# Side-chain changes in a nanobody against an ArsR family regulator

The starting design is a nanobody that meets a helical surface and an adjoining loop of a bacterial ArsR family transcriptional regulator. Every structure and binding effect described here is computed, not measured.

Target sequence: MGDQAIDTFRSCIPLFHALGDPARQDIILLLAETERLTVNEIADQSRLSRPAISHHLKILKDQGLVVTEQQGTKRFYSLTLEDSVSMLKKLISLVEETCM

Starting nanobody: QVQLVESGGGLVQAGGSLRLSCAASGFNSIAYDRYWYRQAPGKEREWVAAIDRLGTSTRYADSVKGRFTISRDNAKNTVYLQMNSLKPEDTAVYYCNVERKLPTIPDKSYWGQGTQVTVSA

Folding the sequences together gives this model.
């Protein structure tokens, strides 16, 4: 496995960490179901507390998995997966080229 | 408003084919497993076919295997049931159902209103 593949794998570690939690996975699926939601709307559909949901949204936002848009007093979250998908595709391609 | 709307039912002679559609509106069904059920007059509703939310696993009741095919089109938010070699025993109201079962949010299930399929001898 080449140095580029290892470096790419290590670049994916924060993404794997962000995606490895069932609560964050469920938030992603809620946002896939409904294109955008506020923290209150997500929390109302969750068994988790509103502060816990806000914490998870911050983790997703910091990893570039969601974006926010402010409309008046409301902050909407929506999925933005393109960069993360591209990084995973790059990792898969490098592994295929160097280890298979 | 959340809706599932079935279409494509009708009257067909035995041996014929129909394609049912179930379009979701008011939500994206990507996180949902998708099912077809049917109910003949005077009988309990019975499961017919399933496709998982990824579209990679399909399952069928024994009575329809080899004749019916479930498929989906995520871009159209629609699930299909292709029914071939129809028999009078297939006469029923066909219902679309979707279910979301996830660990940290409550289960959710939606049903369509149904579409009549009548297979004449």
């Amino acid at each position: 496995m080449g140095d580029q593949a290892i470096d790419t794998f290590r670049s994916c570690i924060p993404l794997f960490h962000a995606l490895g939690d069932p609560a964050r996975q469920d938030i992603i699926l809620l946002l896939a179901e409904t294109e955008r939601l506020t923290v209150n709307e997500i929390a109302d559909q969750s068994r988790l507390s509103r502060p816990a949901i806000s914490h998870h949204l911050k983790i997703l936002k910091d990893q570039g998995l969601v974006v926010t848009e402010q409309q008046g007093t409301k902050r909407f979250y929506s999925l933005t997966l393109e960069d993360s998908v591209s990084m995973l595709k790059k990792l898969i391609s490098l592994v295929e080229e160097t280890c298979m | 408003q959340v809706q599932l709307v079935e279409s494509g039912g009708g009257l067909v002679q035995a041996g014929g084919s129909l394609r049912l559609s179930c379009a979701a509106s008011g939500f994206n069904s990507i996180a949902y497993d998708r099912y077809w059920y049917r109910q003949a007059p005077g009988k309990e509703r019975e499961w017919v076919a399933a496709i998982d939310r990824l579209g990679t696993s399909t399952r069928y009741a024994d009575s329809v295997k080899g004749r019916f095919t479930i498929s989906r089109d995520n871009a159209k938010n629609t699930v299909y049931l292709q029914m071939n070699s129809l028999k009078p025993e297939d006469t029923a109201v066909y219902y679309c159902n979707v279910e979301r079962k996830l660990p940290t949010i409550p289960d959710k299930s939606y049903w369509g209103q149904g579409t009549q399929v009548t297979v004449s001898a």

Residues are numbered sequentially along each chain, without an antibody numbering scheme. From CDR1, F27, N28 and Y32 gather around target E33, while I30 and A31 rest on target A32 and L29. From CDR3, R100 forms a salt bridge with target E33. Nanobody residues L102 to I105 lie between the helix carrying target D26 and the loop carrying target R47, and all four hydrogen-bond to R47 through their backbone.

## 1. Positions 30 and 104

The first candidate combines I30->Y with T104->I, and its predicted affinity is much lower than that of the starting design. In the start, T104 sits against target A23 and L48 and hydrogen-bonds to target D26. Isoleucine keeps the branched shape but lacks the hydroxyl, which may matter beside a carboxylate. The candidate has no reliable pose, however, and the larger residue at 30 could also be responsible.

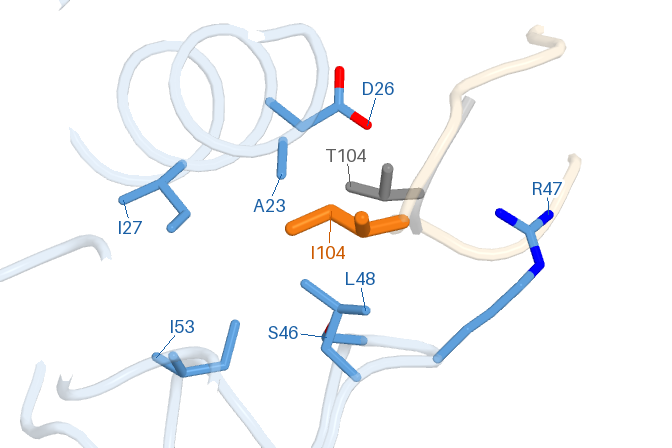
T104->I near target A23, D26, R47 and L48, with the old side chain gray, the new one orange and target residues blue. Throughout, dashed lines are the polar contacts of just the one model drawn; the discussion ignores those that don't recur across predictions.

## 2. Positions 34 and 101

With R34->W and K101->R, predicted affinity is essentially unchanged. Neither position has a lasting contact with the target before or after, which probably explains why even replacing a charge with a large ring matters so little. The starting design remains the current lead.

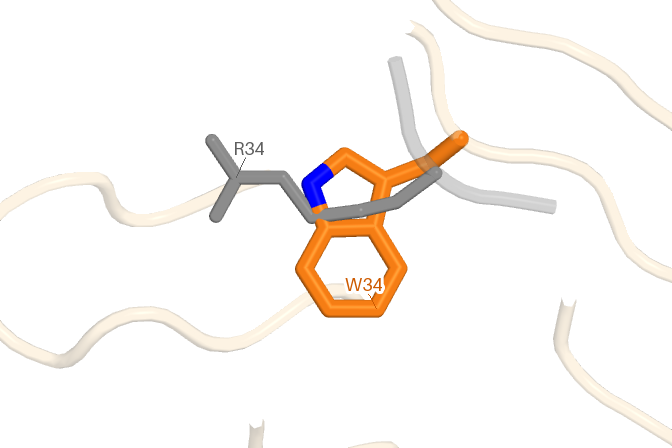
R34->W, with no target residue close enough to be drawn.

## 3. Positions 30 and 104

I30->L together with T104->F is inferior by the score. The complex cannot be placed with confidence, so the new contacts are unknown. Leucine is a mild replacement for the isoleucine on target A32, whereas phenylalanine removes the polar group that T104 offers target D26. Position 104 is thus the likelier cause, though it is not isolated.

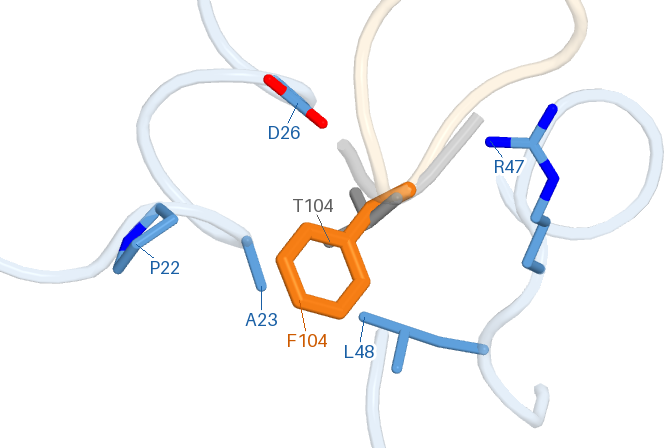
T104->F with target P22, A23, D26, R47 and L48.

## 4. Positions 28, 30 and 103

The calculation is indifferent to N28->T, I30->L and P103->E, and the current lead stays. T28 gives up the backbone bond to target E33 and only grazes target A32, while L30 has no stable contact. In CDR3, E103 lies against target P22 and bonds through its backbone to target D26 and R47, although L102 loses its bond to R47. Gains may offset losses here. The tolerance of I30->L also strengthens the suspicion of F104 in candidate 3.

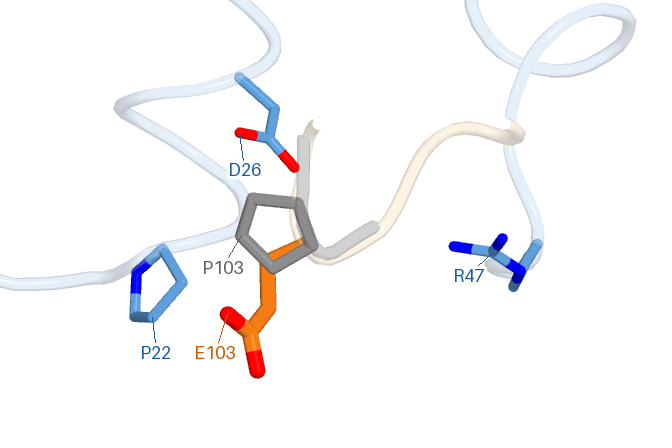
P103->E beside target P22, D26 and R47.

## 5. Positions 103 and 106

Predicted affinity is lower for P103->F with P106->G. In the current lead, P103 rests on target D26 and P106 merely brushes target Q45, S46 and R47. No dependable pose emerges for the candidate. Removing both prolines, one for flexible glycine, may loosen CDR3, although candidate 4 shows that proline is not essential at 103.

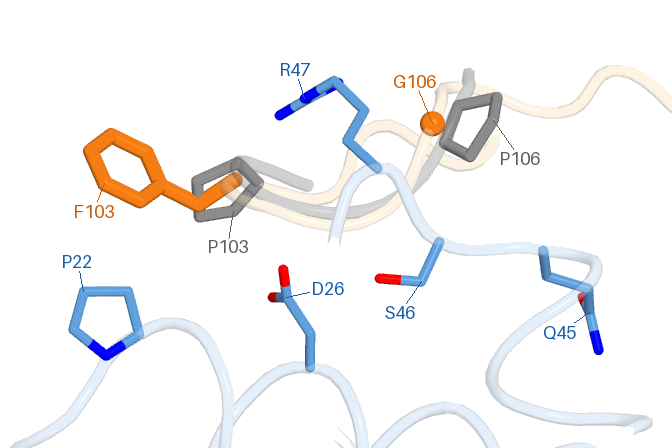
P103->F and P106->G with target P22, D26, Q45, S46 and R47.

## 6. Positions 30, 103 and 104

A candidate carrying I30->M, P103->S and T104->G is strongly disfavored by the calculation. Its placement is uncertain. Glycine leaves no side chain to fill the space by target A23 and L48, and next to a lost proline it plausibly makes the bonding stretch of backbone too mobile. The three effects cannot be separated.

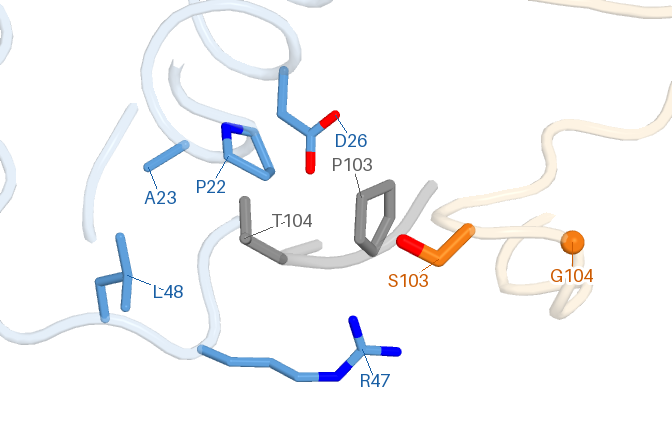
T104->G and P103->S, laid onto the earlier design's pose, near target P22, A23, D26, R47 and L48.

## 7. Positions 27, 100 and 104

F27->D, R100->H and T104->D together prove far inferior by the score. No trustworthy pose results, but the chemistry suggests a charge mismatch. Aspartates replace the ring that lies on target E33 and the threonine that bonds to target D26, so both could face like charges. Histidine, short and mostly neutral, is also a poor substitute in the salt bridge to target E33.

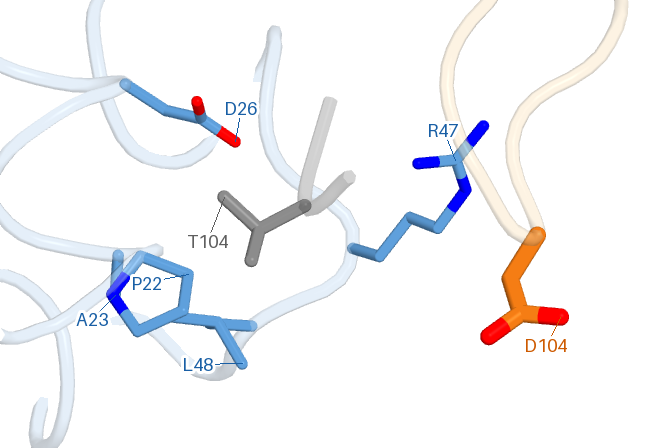
T104->D, laid onto the earlier design's pose, among target P22, A23, D26, R47 and L48.

## 8. Positions 27 and 104

Pairing F27->L with T104->Q gives a much lower predicted affinity. Leucine removes the aromatic face from target E33. Glutamine can donate hydrogen bonds, but it is long and flexible and may fit poorly against target A23 and L48. With the pose unresolved, this only suggests that polarity at 104 is not enough.

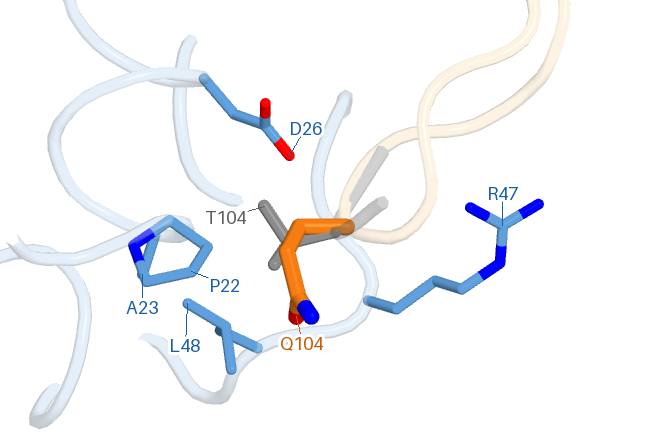
T104->Q surrounded by target P22, A23, D26, R47 and L48.

## 9. Positions 33, 52 and 56

The nanobody changes D33->E, D52->N and T56->D leave the score about level. None of these positions engages the target steadily in either form, and the only new contact is between P103 and target P22. Moving charge around outside the interface appears to do little, and the starting design is kept.

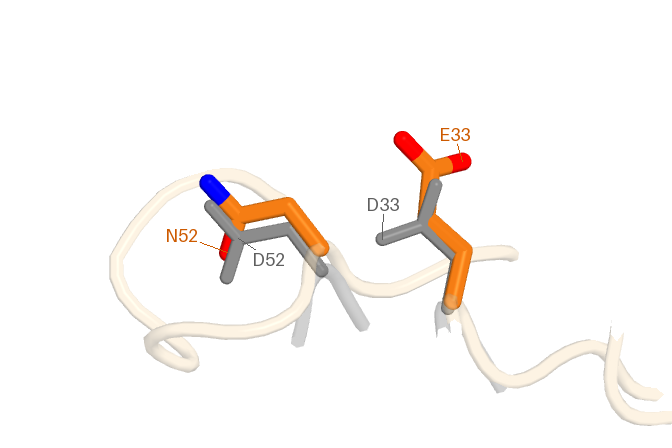
Nanobody changes D33->E and D52->N, with no target residue near enough to show.

## 10. Positions 32 and 100

Y32->A with R100->K is neither favored nor disfavored by the calculation, so the current lead is retained. Lysine preserves the salt bridge to target E33. Alanine loses the tyrosine's hydrogen bond and packing there, and N28 and A31 also disengage, while P103 and P106 pick up contacts with the target. That so much of CDR1 can let go suggests that CDR3 carries more of the interface.

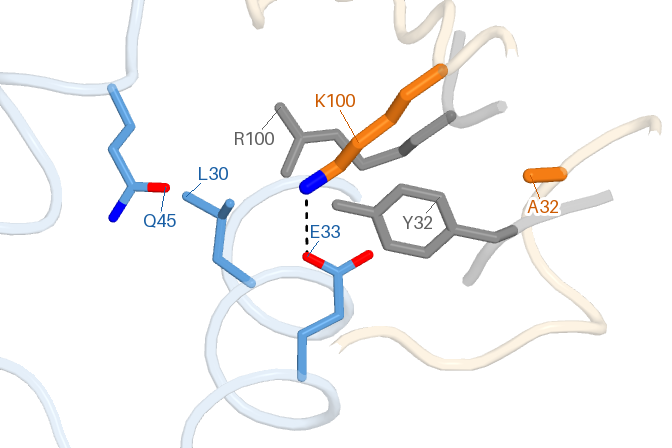
R100->K and Y32->A near target L30, E33 and Q45.

## 11. Positions 52 and 106

For D52->N with P106->K, predicted affinity is higher. Where proline only skimmed the target, K106 lies along target Q45 and S46, donates a hydrogen bond to the backbone of target D44, and bonds backbone to backbone with Q45. Lysine offers both a long, charged side chain and the backbone NH that proline lacks. Nearby, R100 gains a hydrogen bond to target Q45, and D107 a salt bridge with target R47.

N52 makes no steady contact and was part of the neutral candidate 9, so K106 is the probable source of the gain. Both changes enter the current lead.

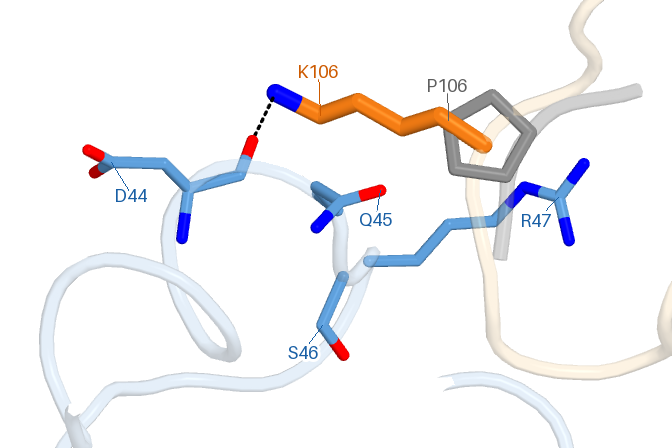
P106->K alongside target D44, Q45, S46 and R47.

## 12. Positions 100, 102 and 110

The calculation heavily disfavors R100->I, L102->V and Y110->W. In the current lead, R100 links target E33 and Q45, Y110 hydrogen-bonds to the same glutamate, and L102 covers target D26 and L29. The candidate settles into no clear pose. It removes a positive charge and a hydroxyl from an acidic site and shortens the leucine, and any of these could be costly.

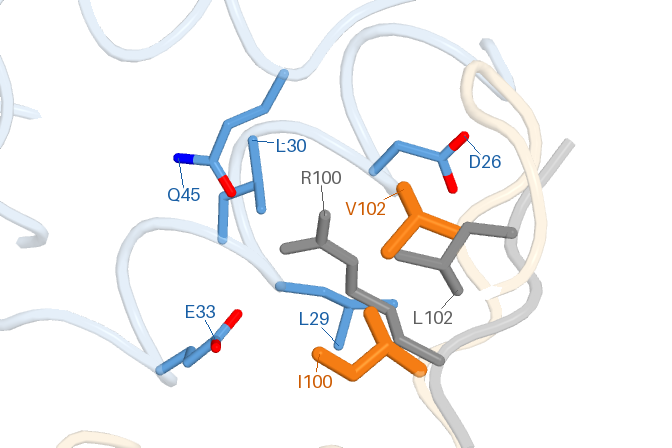
L102->V and R100->I, laid onto the earlier design's pose, with target D26, L29, L30, E33 and Q45.

## 13. Positions 33, 101 and 105

Next come D33->E, K101->R and I105->A, which are together superior by the score. Isoleucine touched target D26, L30 and S46. Alanine keeps the L30 contact and the backbone bond to target R47, and adds a backbone bond to D26. P103 now reaches target P22, and K106 packs against target D44.

A smaller side chain at 105 may let CDR3 seat more closely. The other two changes make no lasting contact and appeared in neutral candidates, which supports this reading without proving it. All three are carried forward.

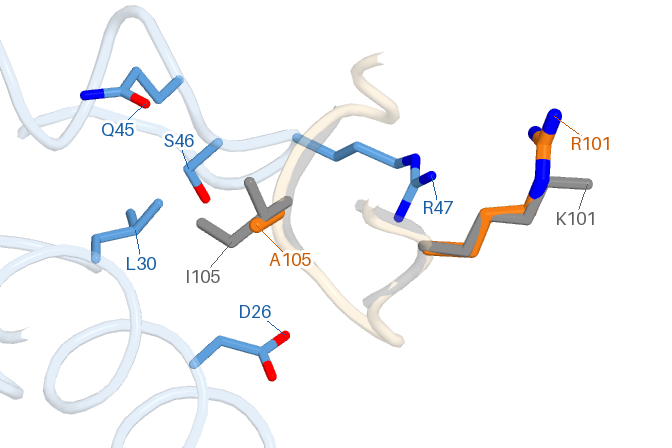
I105->A and K101->R, shown with target D26, L30, Q45, S46 and R47.

## 14. Positions 28, 102 and 103

Predicted affinity is far lower with N28->R, L102->W and P103->T. Tryptophan extends the leucine's packing to target L30 but loses the backbone bond to target R47, while T103 keeps its own and adds one to target D26. R28 touches target A32 without the hydrogen bonds of asparagine, and F27 and Y32 stop packing on target E33. Since positions 28 and 103 tolerated other changes in candidate 4, the bulk of W102 is a reasonable but unproven suspect.

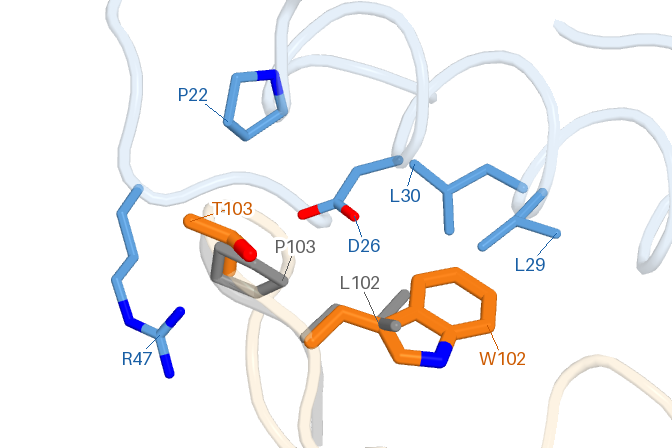
L102->W and P103->T against target P22, D26, L29, L30 and R47.

## 15. Positions 27, 105 and 108

The set F27->Y, A105->G and K108->R is markedly inferior by the score. No convincing pose is available to explain it. The changes at 27, on target E33, and at 108, which hardly reaches target Q45, are conservative. Glycine, however, removes the methyl group that meets target L30 and frees the backbone, so position 105 may need to be small yet still have a side chain.

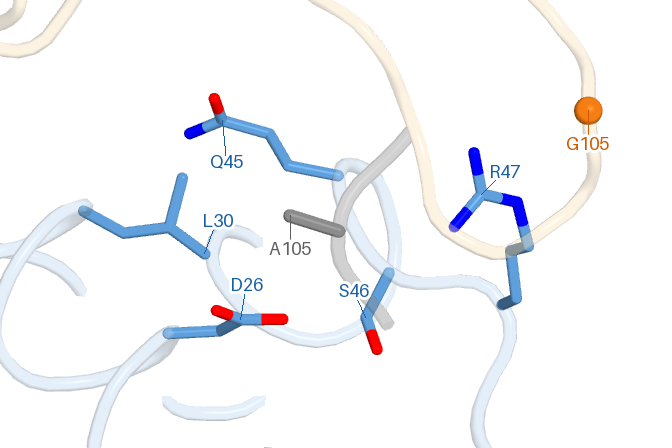
A105->G, laid onto the earlier design's pose, near target D26, L30, Q45, S46 and R47.

## 16. Positions 27 and 106

F27->R with K106->H is disfavored by the calculation. Histidine keeps the backbone bond to target Q45 and engages target S46 and R47, but no longer reaches target D44. Arginine, despite its charge, forms no salt bridge with target E33 and instead bonds through its backbone to target A32. N28 and A31 lose contacts too, and new ones from V2 and Y110 to target E33 apparently do not compensate.

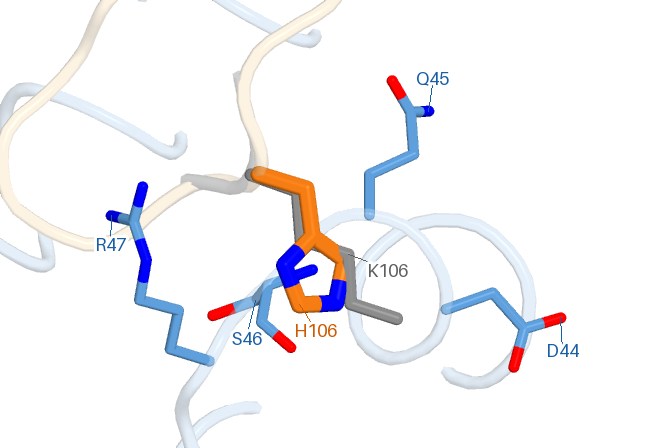
K106->H next to target D44, Q45, S46 and R47.

## 17. Positions 34 and 104

R34->Y and T104->Y yield a higher predicted affinity, and both join the current lead. Tyrosine at 104 gives up the side-chain hydrogen bond to target D26 but keeps the backbone bonds to target D26, S46 and R47. Its ring spreads over target P22, A23, D26 and L48, and this broader packing seems to outweigh the backbone bonds lost at L102 and A105. Y34 has no steady contact, making Y104 the likelier contributor.

Position 104 therefore has room for a ring and does not require the threonine's bond. The contacts do not explain why the phenylalanine of candidate 3, in a different background, fared otherwise.

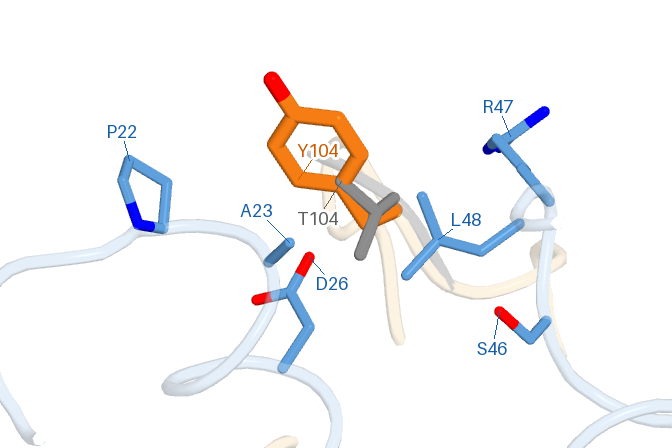
T104->Y with target P22, A23, D26, S46, R47 and L48.

## 18. Positions 104 and 106

Y104->T and K106->P restore two starting residues, and predicted affinity is much lower. Threonine recovers its hydrogen bond to target D26 but covers less surface. Proline still touches target Q45 and S46 but cannot supply the bonds to target D44 and Q45. The links from R100 to target Q45 and from D107 to target R47 also disappear. The result supports the joint importance of Y104 and K106 without dividing it between them.

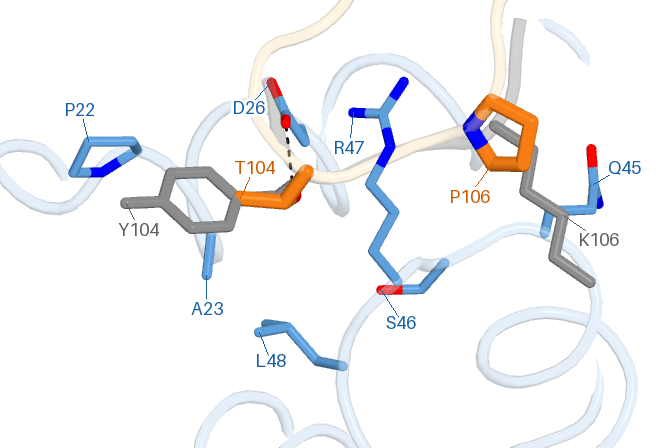
Y104->T and K106->P among target P22, A23, D26, Q45, S46, R47 and L48.

## 19. Positions 102 and 106

By the score, L102->F with K106->S is far inferior. Phenylalanine meets the same target residues as leucine, D26 and L29, so its extra bulk finds no new partner. Serine keeps the backbone bond to target Q45 but is too short to reach target D44, and R100 loses its bond to Q45. A backbone NH at 106 may therefore be insufficient alone, though F102 could account for much of the loss.

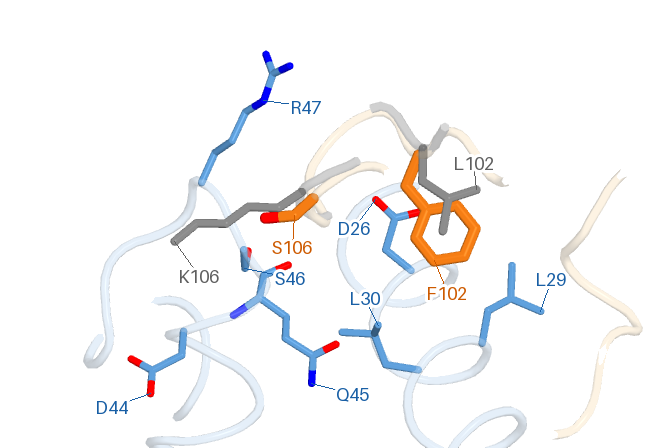
K106->S and L102->F with target D26, L29, L30, D44, Q45, S46 and R47.

## The final design and what the target wants

Candidate 17 is the best design overall, with a confidently modelled interface and a predicted affinity far higher than that of the start. It carries D33->E, R34->Y, D52->N, K101->R, T104->Y, I105->A and P106->K, of which only the last three contact the target steadily.

Final nanobody: QVQLVESGGGLVQAGGSLRLSCAASGFNSIAYEYYWYRQAPGKEREWVAAINRLGTSTRYADSVKGRFTISRDNAKNTVYLQMNSLKPEDTAVYYCNVERRLPYAKDKSYWGQGTQVTVSA

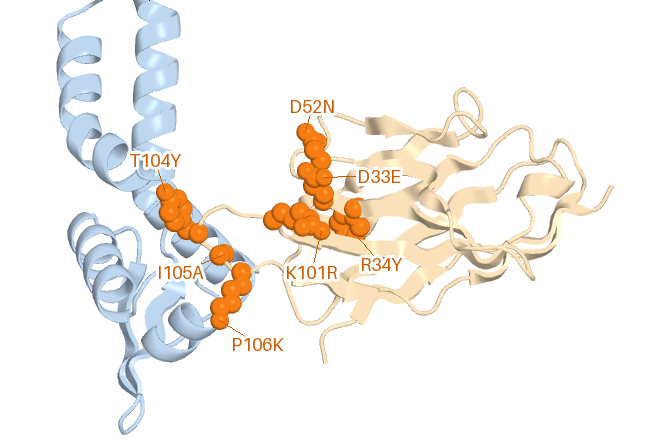
The whole final complex, with the target pale blue, the nanobody pale orange and side chains that differ from the start as orange spheres.

The predictions favor a CDR3 whose backbone bonds to the target around Q45, S46 and R47. They favor tyrosine at 104 to cover target P22, A23 and L48, a small alanine at 105 against target L30, and a long, positive lysine at 106 to reach target D44. Leucine at 102 suits target D26 and L29, and D107 pairs with target R47. Around target E33, they favor a positive residue at 100, supported by F27, while N28 and Y32 appear more dispensable.

The calculations disfavor candidates with glycine at 104 to 106, aromatic rings at 102, or replacements for F27 or K106. Acidic residues at 27 and 104, no positive charge at 100, and anything tried at 104 other than threonine or tyrosine also accompany lower predicted affinity. Because these changes come in combinations, each warning is an inference.